The target was a YciI family protein from Actinomycetes.

Target sequence: MYVVKLTYPADLTEIDARLSEHVAWLEEQYAAERLLASGRQEPRLGGMLLFASISREELDAALARDPFAEVAEYEVTKFLASKTHEALAAFRDEQS

Starting minibinder sequence: MSVVERIRELAKQYKGVGMVVIKDNDEPNKKRVVLYKDDVLAVIIIDEDGEFDLDYFDYKNKIKDGAYLDDEEEILEALEKILKQVQ

This is the structural model for those sequences.
């Protein structure tokens, strides 16, 4: 899986202006089963996305289409989710 | 103006081109810049020393290609050529 951390600028004006388009982008990622979970950081310094173990090319393409890409920074960590809750069993990675 | 900002200004000149800047946490001294239009056009790895690793798809020859560059003007010229192919 990939953990993607979004960091917003201190002035949230441009983030808020793009929020509805970003939600539509999230819905597209969920429908394609690329995205497994998403949420706001507390405090609102950014967001967190959990992607399935898609190809790096698919991840790059998805992030480049995020309306927040113009104004946010993205940090990516890949991890092997060899153990998951049953609800995520279909997305479990191979590892021991 | 940073090279990332220069790449963003270049990409804005082309209709429908998306851009994202990514930091991979296993490579903290590098930035990954992705240019996208319908598919990934280019991935640029920028290190803190001002070196560039460019991967791109050559639409004319239908092959993946790459370059190692150490000059900011050279990377911008290379990206402009790629962007003109999908104009």
């Amino acid at each position: 899986m990939y953990v993607v951390k979004l960091t917003y600028p201190a002035d949230l004006t441009e983030i808020d202006a793009r929020l509805s388009e970003h939600v539509a982008w999230l819905e597209e990622q969920y429908a394609a089963e690329r995205l497994l979970a998403s949420g706001r950081q507390e405090p609102r310094l950014g967001g967190m996305l959990l992607f399935a173990s898609i190809s790096r090319e698919e991840l790059d393409a998805a992030l480049a289409r995020d309306p927040f890409a113009e104004v946010a920074e993205y940090e990516v960590t890949k991890f092997l989710a060899s153990k998951t809750h049953e609800a995520l069993a279909a997305f479990r990675d191979e590892q021991s | 103006m940073s090279v990332v900002e220069r790449i963003r200004e270049l990409a804005k000149q082309y209709k429908g081109v998306g851009m994202v800047v990514i930091k991979d946490n296993d490579e903290p001294n590098k930035k990954r810049v992705v240019l996208y239009k319908d598919d990934v056009l280019a991935v640029i790895i920028i290190d803190e020393d001002g070196e560039f690793d460019l991967d791109y798809f050559d639409y004319k020859n239908k092959i993946k290609d790459g370059a190692y560059l150490d000059d900011e003007e050279e990377i911008l010229e290379a990206l402009e050529k790629i962007l003109k192919q999908v104009q």

All structures and binding effects described here were computed, and none was measured.

## Round 1

With the binder mutations Val20Thr, Tyr36Trp, Val40Ala and Val86Leu, the predicted complex seemed more loosely bound than the starting design, which remained the reference.

Val20, on the binder's first strand, had rested against the target's Leu63, Ala64, Ala69 and Tyr74. Threonine is similar in size but replaces a methyl with a hydroxyl, probably a poor fit for this nonpolar patch, and it kept only the last two contacts. Trp36 and Ala40 both lost touch with the target's Ala61, while position 86 lay outside the interface.

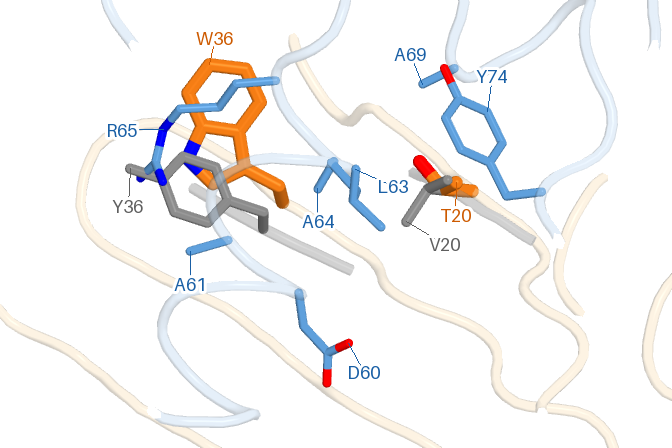
Val20Thr and Tyr36Trp near the target's Leu63, Ala64, Arg65 and Tyr74, with old side chains gray, new ones orange and target residues blue. The close-ups each come from a single predicted structure, whose polar contacts are dashed; the description keeps to bonds found in a majority of the models.

## Round 2

In the computational screen, Lys12Arg, Val21Leu, Lys23Arg and Asp39Ser were together predicted to strengthen binding. All four were carried into the new reference.

Neither lysine had formed a salt bridge with the target, but Arg12, on the first helix, paired with its Glu70, and Arg23 with its Glu75. Arginine reaches slightly farther and can offer a carboxylate two hydrogen bonds. Leu21 leaned on the target's Glu73 and gained a backbone hydrogen bond with Tyr74, while Ser39 removed a negative charge near the target's Glu57. Any of these could have contributed.

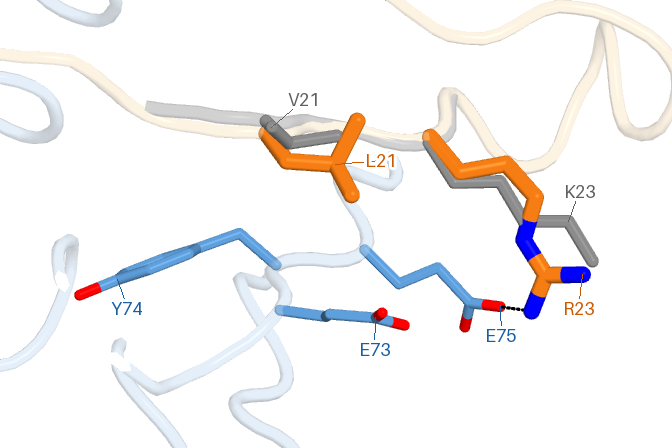
Lys23Arg and Val21Leu beside the target's Glu73, Tyr74 and Glu75.

## Round 3

Carrying Leu21Arg, Arg23Asp and Asn25Arg, the binder was predicted to bind far worse than the reference.

The backbone hydrogen bonds to the target's Tyr74 and Val76 survived, but Asp23 could not pair with the target's Glu75, and Arg25 only lay against it. Farther away, the binder's Arg8 and Arg12 lost their hold on the target's Glu70. Intact strand pairing was apparently not enough.

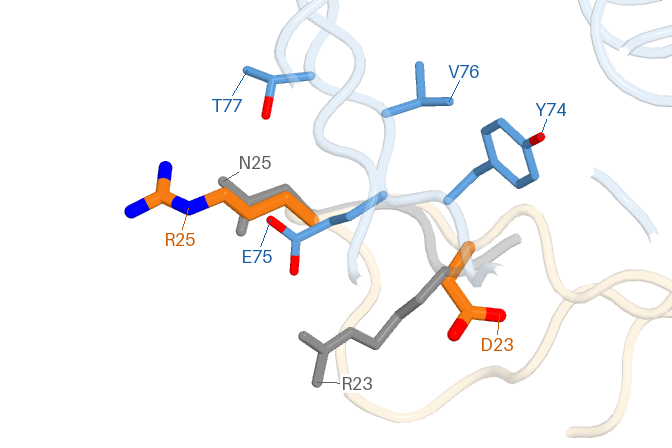
Arg23Asp and Asn25Arg along the target's strand from Tyr74 to Thr77.

## Round 4

With Arg23Val, Asn25Phe, Tyr36Glu and Val40Ala made, the binder was expected to bind about equally well, and the reference was kept.

Val23 gave up the salt bridge to the target's Glu75 but retained its backbone bonds, and Phe25 covered Glu75 and Thr77. On the second strand, Glu36 formed a new salt bridge with the target's Arg65. Ala40 no longer reached the target's Ala61, though the binder's Leu41 now did. Gains and losses may have cancelled, and the Arg23 bridge was evidently dispensable in this combination.

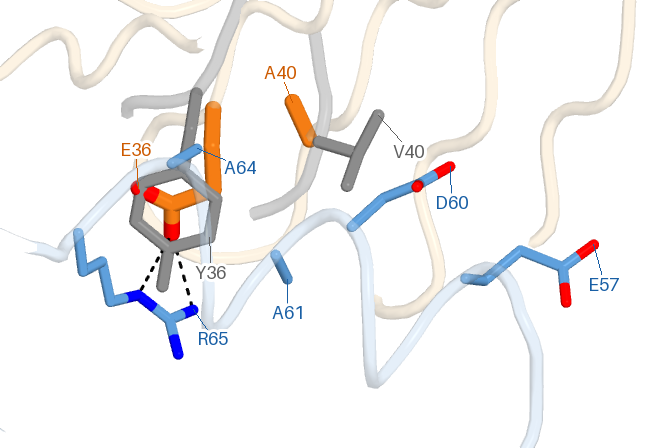
Tyr36Glu and Val40Ala facing the target's Ala61, Ala64 and Arg65.

## Round 5

The modeled complex suggested that Arg23Lys, Arg32Glu and Lys64Tyr greatly loosened binding relative to the reference.

Arg32, on the second strand, had bridged to the target's Asp60 while lying against its like-charged Arg56. Glu32 reversed this, pairing with Arg56 but sitting near Asp60. Since the binder's Asp24 already paired with Arg56, a second acid may have crowded the site with negative charge. Lys23 also lost the bridge to the target's Glu75, and Tyr64 made no lasting contact.

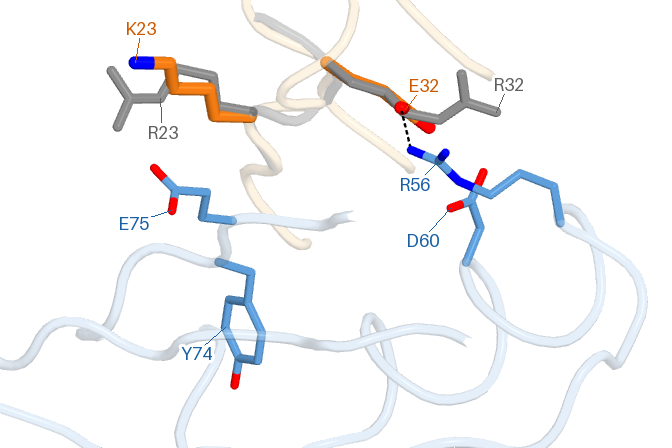
Arg23Lys and Arg32Glu with the target's Arg56, Asp60, Tyr74 and Glu75.

## Round 6

Under Val3Ile, Asn25Pro and Val40Ala, predicted affinity went down.

Asn25, in the loop after the first strand, had made a backbone hydrogen bond with the target's Val76 and touched Thr77. Pro25 lost both and rested on Glu75 instead. Proline has no amide hydrogen and restricts the backbone, which may have cut the strand pairing short. Ala40 again fell short of the target's Ala61, and position 3 was away from the interface.

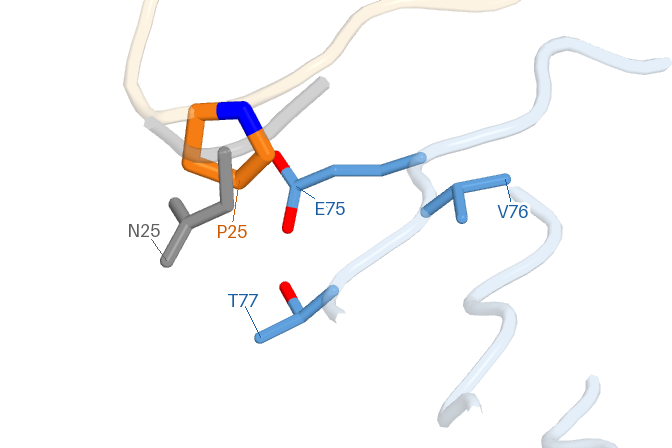
Asn25Pro beside the target's Glu75, Val76 and Thr77.

## Round 7

With Leu21His, Arg23Ser and Asn25Tyr, the modeled complex seemed much more loosely bound.

His21 only grazed the target's Tyr74, losing leucine's backbone bond there and its contact with Glu73. Ser23 added a hydrogen bond to the backbone of Tyr74 but gave up the Glu75 salt bridge. Tyr25 preserved asparagine's contacts, so the contacts pointed more toward positions 21 and 23.

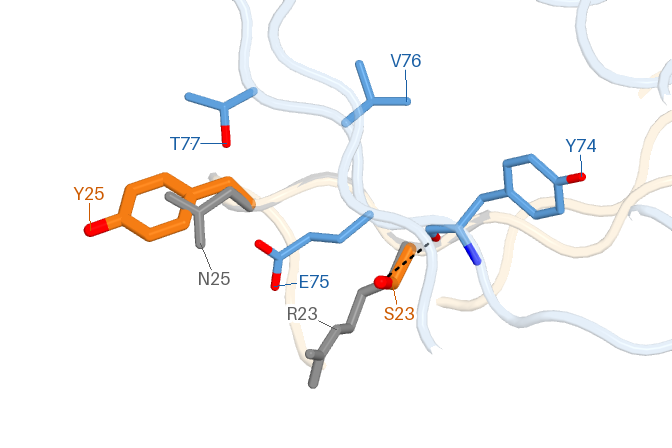
Asn25Tyr and Arg23Ser along the target's strand from Tyr74 to Thr77.

## Round 8

The screen predicted that Arg12Lys, Arg23Lys, Ser39Asp and Leu69Phe would weaken binding.

This undid three mutations from round 2, and the salt bridges to the target's Glu70 and Glu75 both disappeared. Neither Asp39 nor Phe69 made a stable contact. Because lysine kept the positive charge, the lost bridges suggested that arginine's reach and shape mattered too.

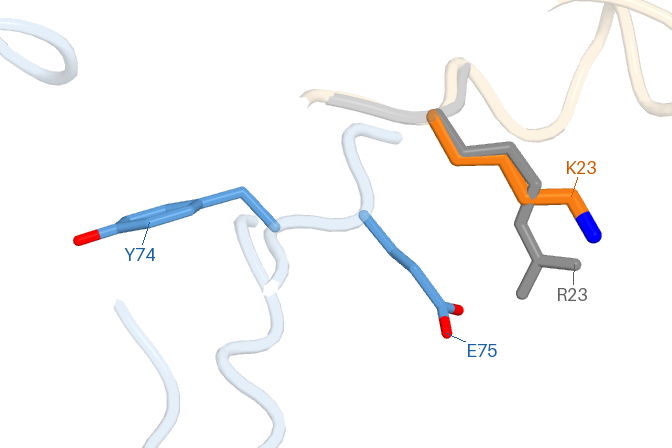
Arg23Lys next to the target's Tyr74 and Glu75.

## Round 9

Carrying Val20Thr, Leu21Tyr and Val40Leu, the binder was computed to bind far worse than the reference.

As in round 1, Thr20 let go of the target's Leu63 and Ala64. Tyr21 lost the backbone bond with the target's Tyr74, and Leu40 shifted from Ala61 to Asp60. The binder's first helix also released the target's Glu70. New contacts from the binder's Phe57 and Tyr59 to the target's Glu57 apparently did not compensate.

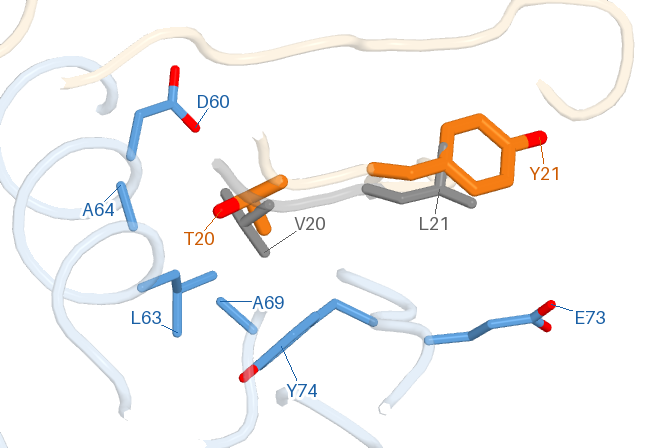
Val20Thr and Leu21Tyr near the target's Leu63, Ala64, Ala69, Glu73 and Tyr74.

## Round 10

Once Leu21Pro, Arg23Lys and Val34Met were made, the binder was expected to bind the target much less well.

Proline usually disrupts a strand, and Pro21 lost the backbone bond with the target's Tyr74. Lys23 touched the target's Glu75 without forming a salt bridge, and the contacts with Glu70 vanished again. Met34 added the target's Ala64 to valine's contact with Asp60, seemingly too little to offset these losses.

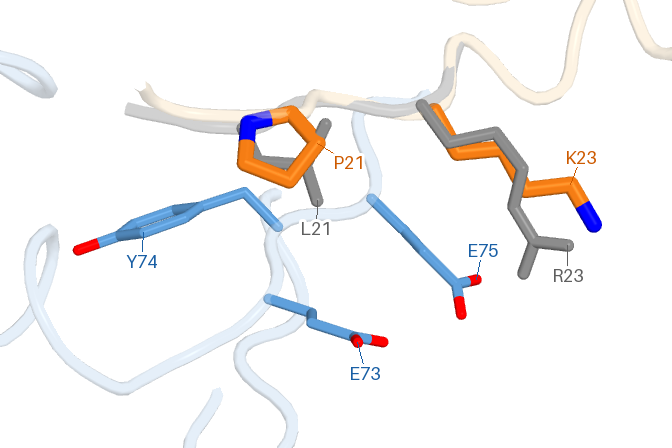
Arg23Lys and Leu21Pro opposite the target's Glu73, Tyr74 and Glu75.

## Round 11

The model suggested that Arg23Phe, Asp24Ser, Asn25His and Val40Thr loosened binding.

Two salt bridges went at once, from Arg23 to the target's Glu75 and from Asp24 to its Arg56. Phe23 settled against the target's Glu73 and His25 against Glu75 and Thr77, while Thr40 made no stable contact. Ring packing may have been a poor substitute for charge pairing on such a polar surface.

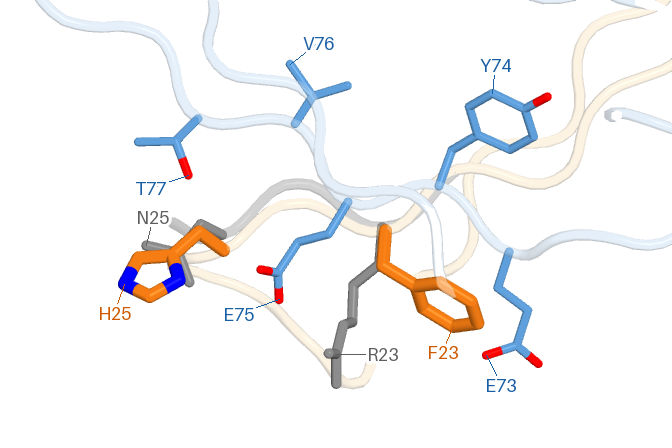
Arg23Phe and Asn25His along the target's strand from Glu73 to Thr77.

## Round 12

Under Ile22Glu, Arg23Phe, Val40Arg and Val43Phe, predicted affinity fell sharply.

The binder could not be placed reliably, so only its old contacts offered clues. Ile22 had nestled against the target's Leu63 and Val76, where burying a carboxylate would probably be costly. The other three mutations also affected residues at or near the interface, so the cause remained uncertain.

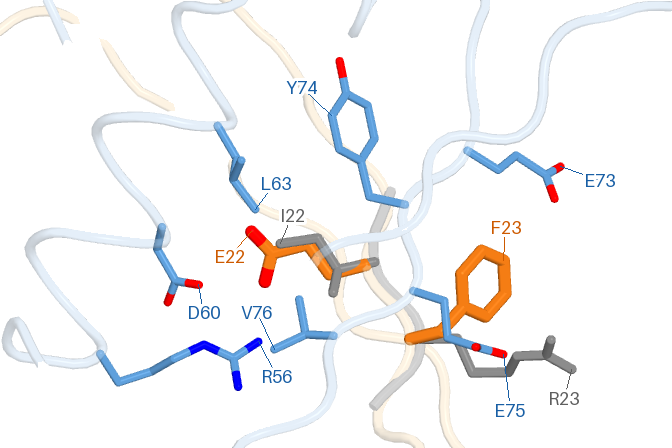
Ile22Glu and Arg23Phe, laid onto the reference pose, near the target's Leu63, Glu75 and Val76.

## Round 13

With Met19Arg, Arg23Lys, Asn25Thr and Lys64Arg, the computed complex seemed far more loosely bound.

Again, no trustworthy arrangement emerged. Met19 had lightly brushed the target's Ala64 and Ala69, so arginine may have brought charge to a nonpolar spot, and Lys23 had already failed to bridge to the target's Glu75 in other variants. Neither explanation could be checked.

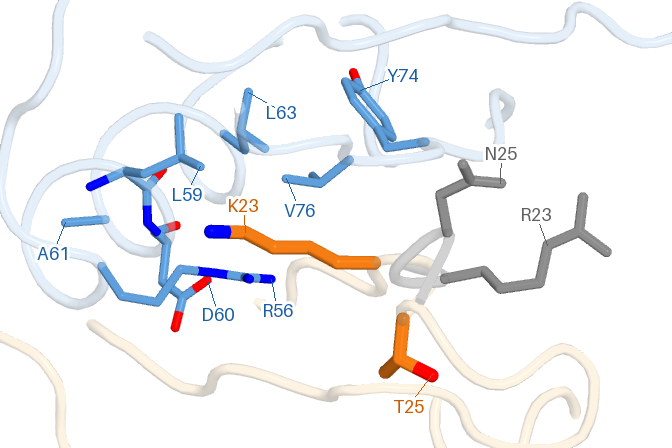
Arg23Lys and Asn25Thr, laid onto the reference pose, with the target's Leu63, Tyr74 and Val76.

## Round 14

In the screen, Val20Met, Asn25Thr and Arg32Thr were predicted to weaken binding greatly.

Met20 kept all of valine's partners, and Thr25 gained a hydrogen bond to the target's Thr77. However, the short Thr32 lost the salt bridge with the target's Asp60, and the binder's first helix lost its contacts with Glu70. Those missing charge pairs were a plausible cause, though a bulkier side chain at position 20 could also have disturbed the fit.

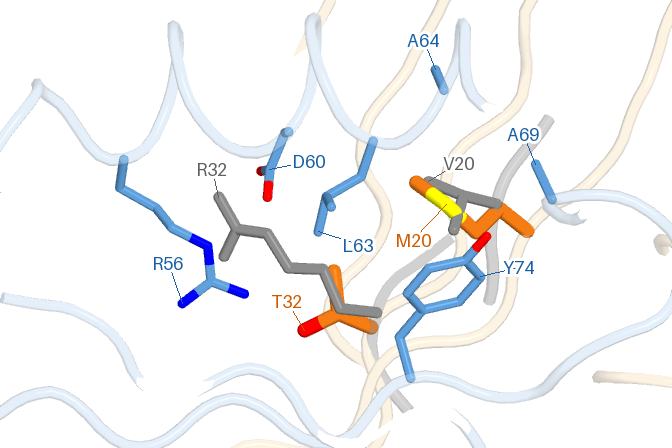
Val20Met and Arg32Thr facing the target's Arg56, Asp60, Leu63, Ala64 and Tyr74.

## Round 15

Carrying Leu21Glu, Ile22Asn and Asn25His, the binder was predicted to bind far worse than the reference.

Its position on the target was too uncertain to read contacts from. Glu21 would have placed an acid near the target's Glu73, and Asn22 a polar group against Leu63 and Val76. As in round 12, the result was consistent with position 22 needing a hydrophobic side chain.

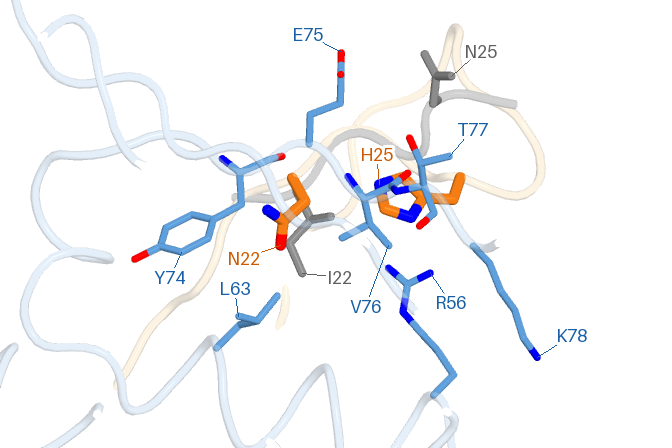
Asn25His and Ile22Asn, laid onto the reference pose, near the target's Leu63, Val76 and Thr77.

## Round 16

With Asn25Thr, Tyr36Ala and Lys37Ala made, the binder was expected to bind better. All three were carried into the new reference.

Thr25 kept the backbone bond with the target's Val76, added hydrogen bonds to that backbone and to Thr77, and rested on Glu75. Tyr36 had lain across the target's Ala61, Ala64 and Arg65, whereas Ala36 bonded to Arg65 through its backbone, and Ala37 just brushed it. The binder's Gly16 and Met19 gained backbone hydrogen bonds to the target's Arg65 and Ala64, respectively, although Leu21 and Val40 lost contacts.

Removing the ring may have let the backbones settle closer. Thr25 had also appeared in two much poorer variants, so the gain belonged to the combination.

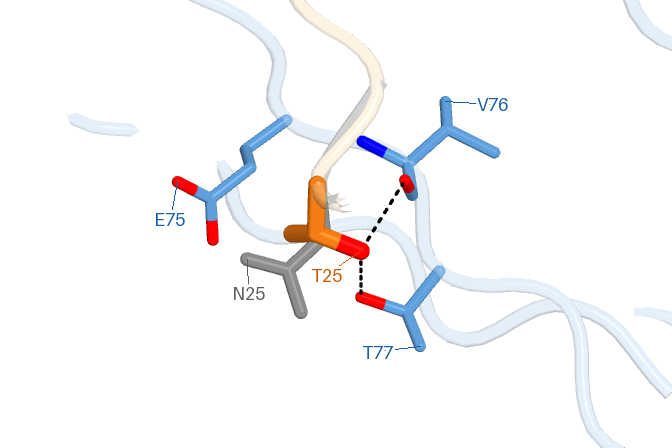
Asn25Thr beside the target's Glu75, Val76 and Thr77.

## Round 17

The modeled complex suggested that Leu21Met, Arg32Gln and Leu41Met loosened binding relative to the new reference.

Both methionines reproduced the leucines' contacts, with Met41 lying on the target's Glu57, Asp60 and Ala61. Gln32 hydrogen-bonded to the target's Arg56 and Asp60 but, being neutral, could not form a salt bridge. The binder's Arg23 also lost its bridge to Glu75. Weaker charge pairing seemed the likeliest explanation.

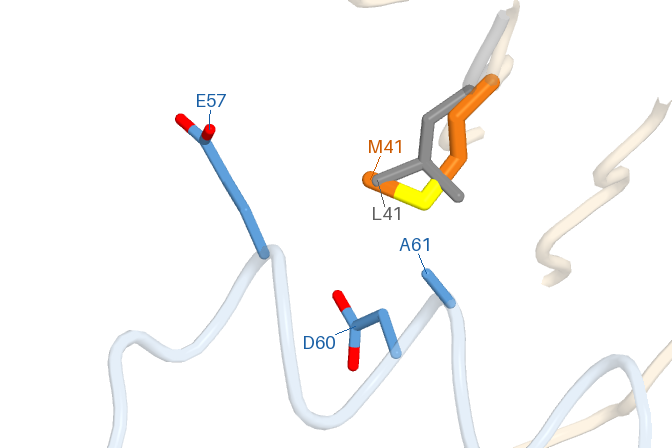
Leu41Met against the target's Glu57, Asp60 and Ala61.

## Round 18

Under Ile22Leu, Asp24Glu, Arg32Glu and Ala36Phe, predicted affinity dropped steeply.

Leu22 touched more of the target, adding Leu63 and Tyr74 to Val76, and Glu24 kept the bridge to Arg56. But Glu32 again put an acid near the target's Asp60, and Phe36 traded the backbone bond to Arg65 for side-chain packing. Repulsion and renewed bulk may have outweighed the extra contacts.

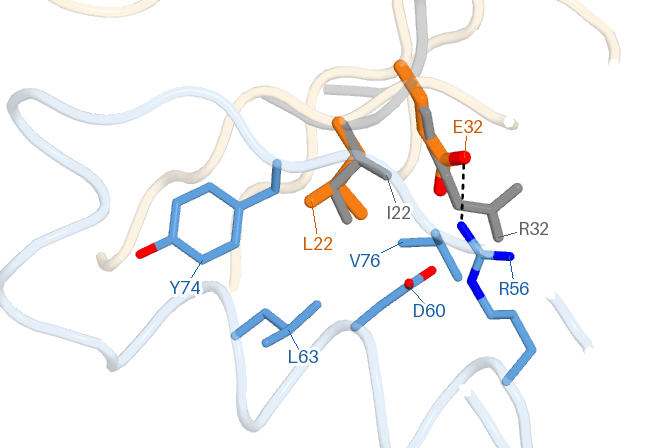
Ile22Leu and Arg32Glu near the target's Arg56, Asp60, Leu63, Tyr74 and Val76.

## Round 19

With Gly16Val, Arg23Glu and Arg32His, the predicted complex seemed much more loosely bound.

Val16 lost glycine's backbone bond to the target's Arg65, perhaps because the loop needed glycine's flexibility. Glu23 and His32 gave up the salt bridges to the target's Glu75 and Asp60, and the binder's Arg12 released Glu70, leaving all three acids without their arginine partners.

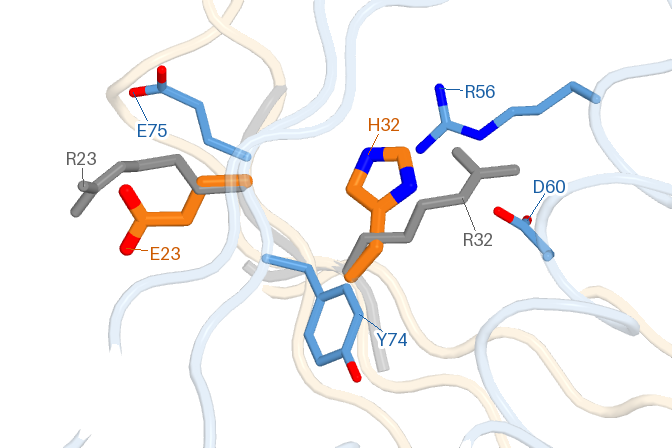
Arg23Glu and Arg32His with the target's Arg56, Asp60, Tyr74 and Glu75.

## What the predictions favored

The best design came from round 16 and carried Lys12Arg, Val21Leu, Lys23Arg, Asn25Thr, Tyr36Ala, Lys37Ala and Asp39Ser. It was predicted to bind better than the start, with a confidently modeled interface.

Final sequence: MSVVERIRELARQYKGVGMVLIRDTDEPNKKRVVLAADSVLAVIIIDEDGEFDLDYFDYKNKIKDGAYLDDEEEILEALEKILKQVQ

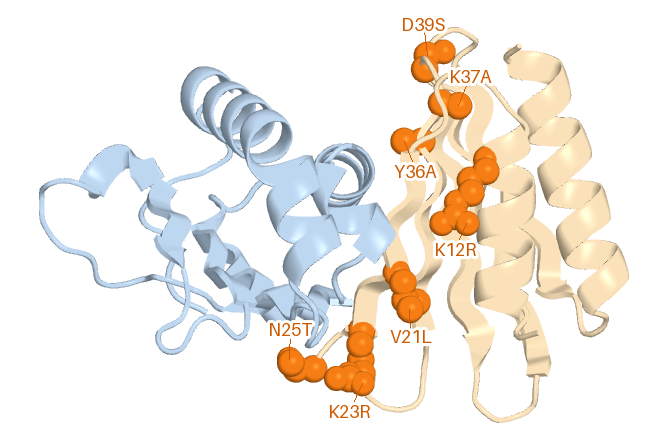
The final complex, with the target pale blue, the binder pale orange and side chains that differ from the start as orange spheres.

Mutations always came in groups, so preferences at single positions remained inferences. The predictions favored a binder strand that paired with the target's Tyr74 and Val76 through the backbone at positions 23 and 25. Hydrophobic Val20 and Ile22 suited the patch formed by the target's Leu63, Ala64, Ala69, Tyr74 and Val76. Leucine fared best at position 21, and Leu41 covered the target's helix around Ala61.

Around this core, the predictions favored arginine at binder positions 12, 23 and 32, facing the target's Glu70, Glu75 and Asp60, and aspartate at 24, facing Arg56. Every variant that replaced Arg32 or lost the Glu70 bridge fared worse, whereas the loss of Arg23 was tolerated once. Small residues at 16, 36 and 37 suited the area around the target's Arg65, and threonine at 25 could bond with Thr77.

The predictions disfavored polar side chains at 20 and 22, proline at 21 or 25, acids at 23 or 32, and lysine in place of the bridging arginines at 12 and 23.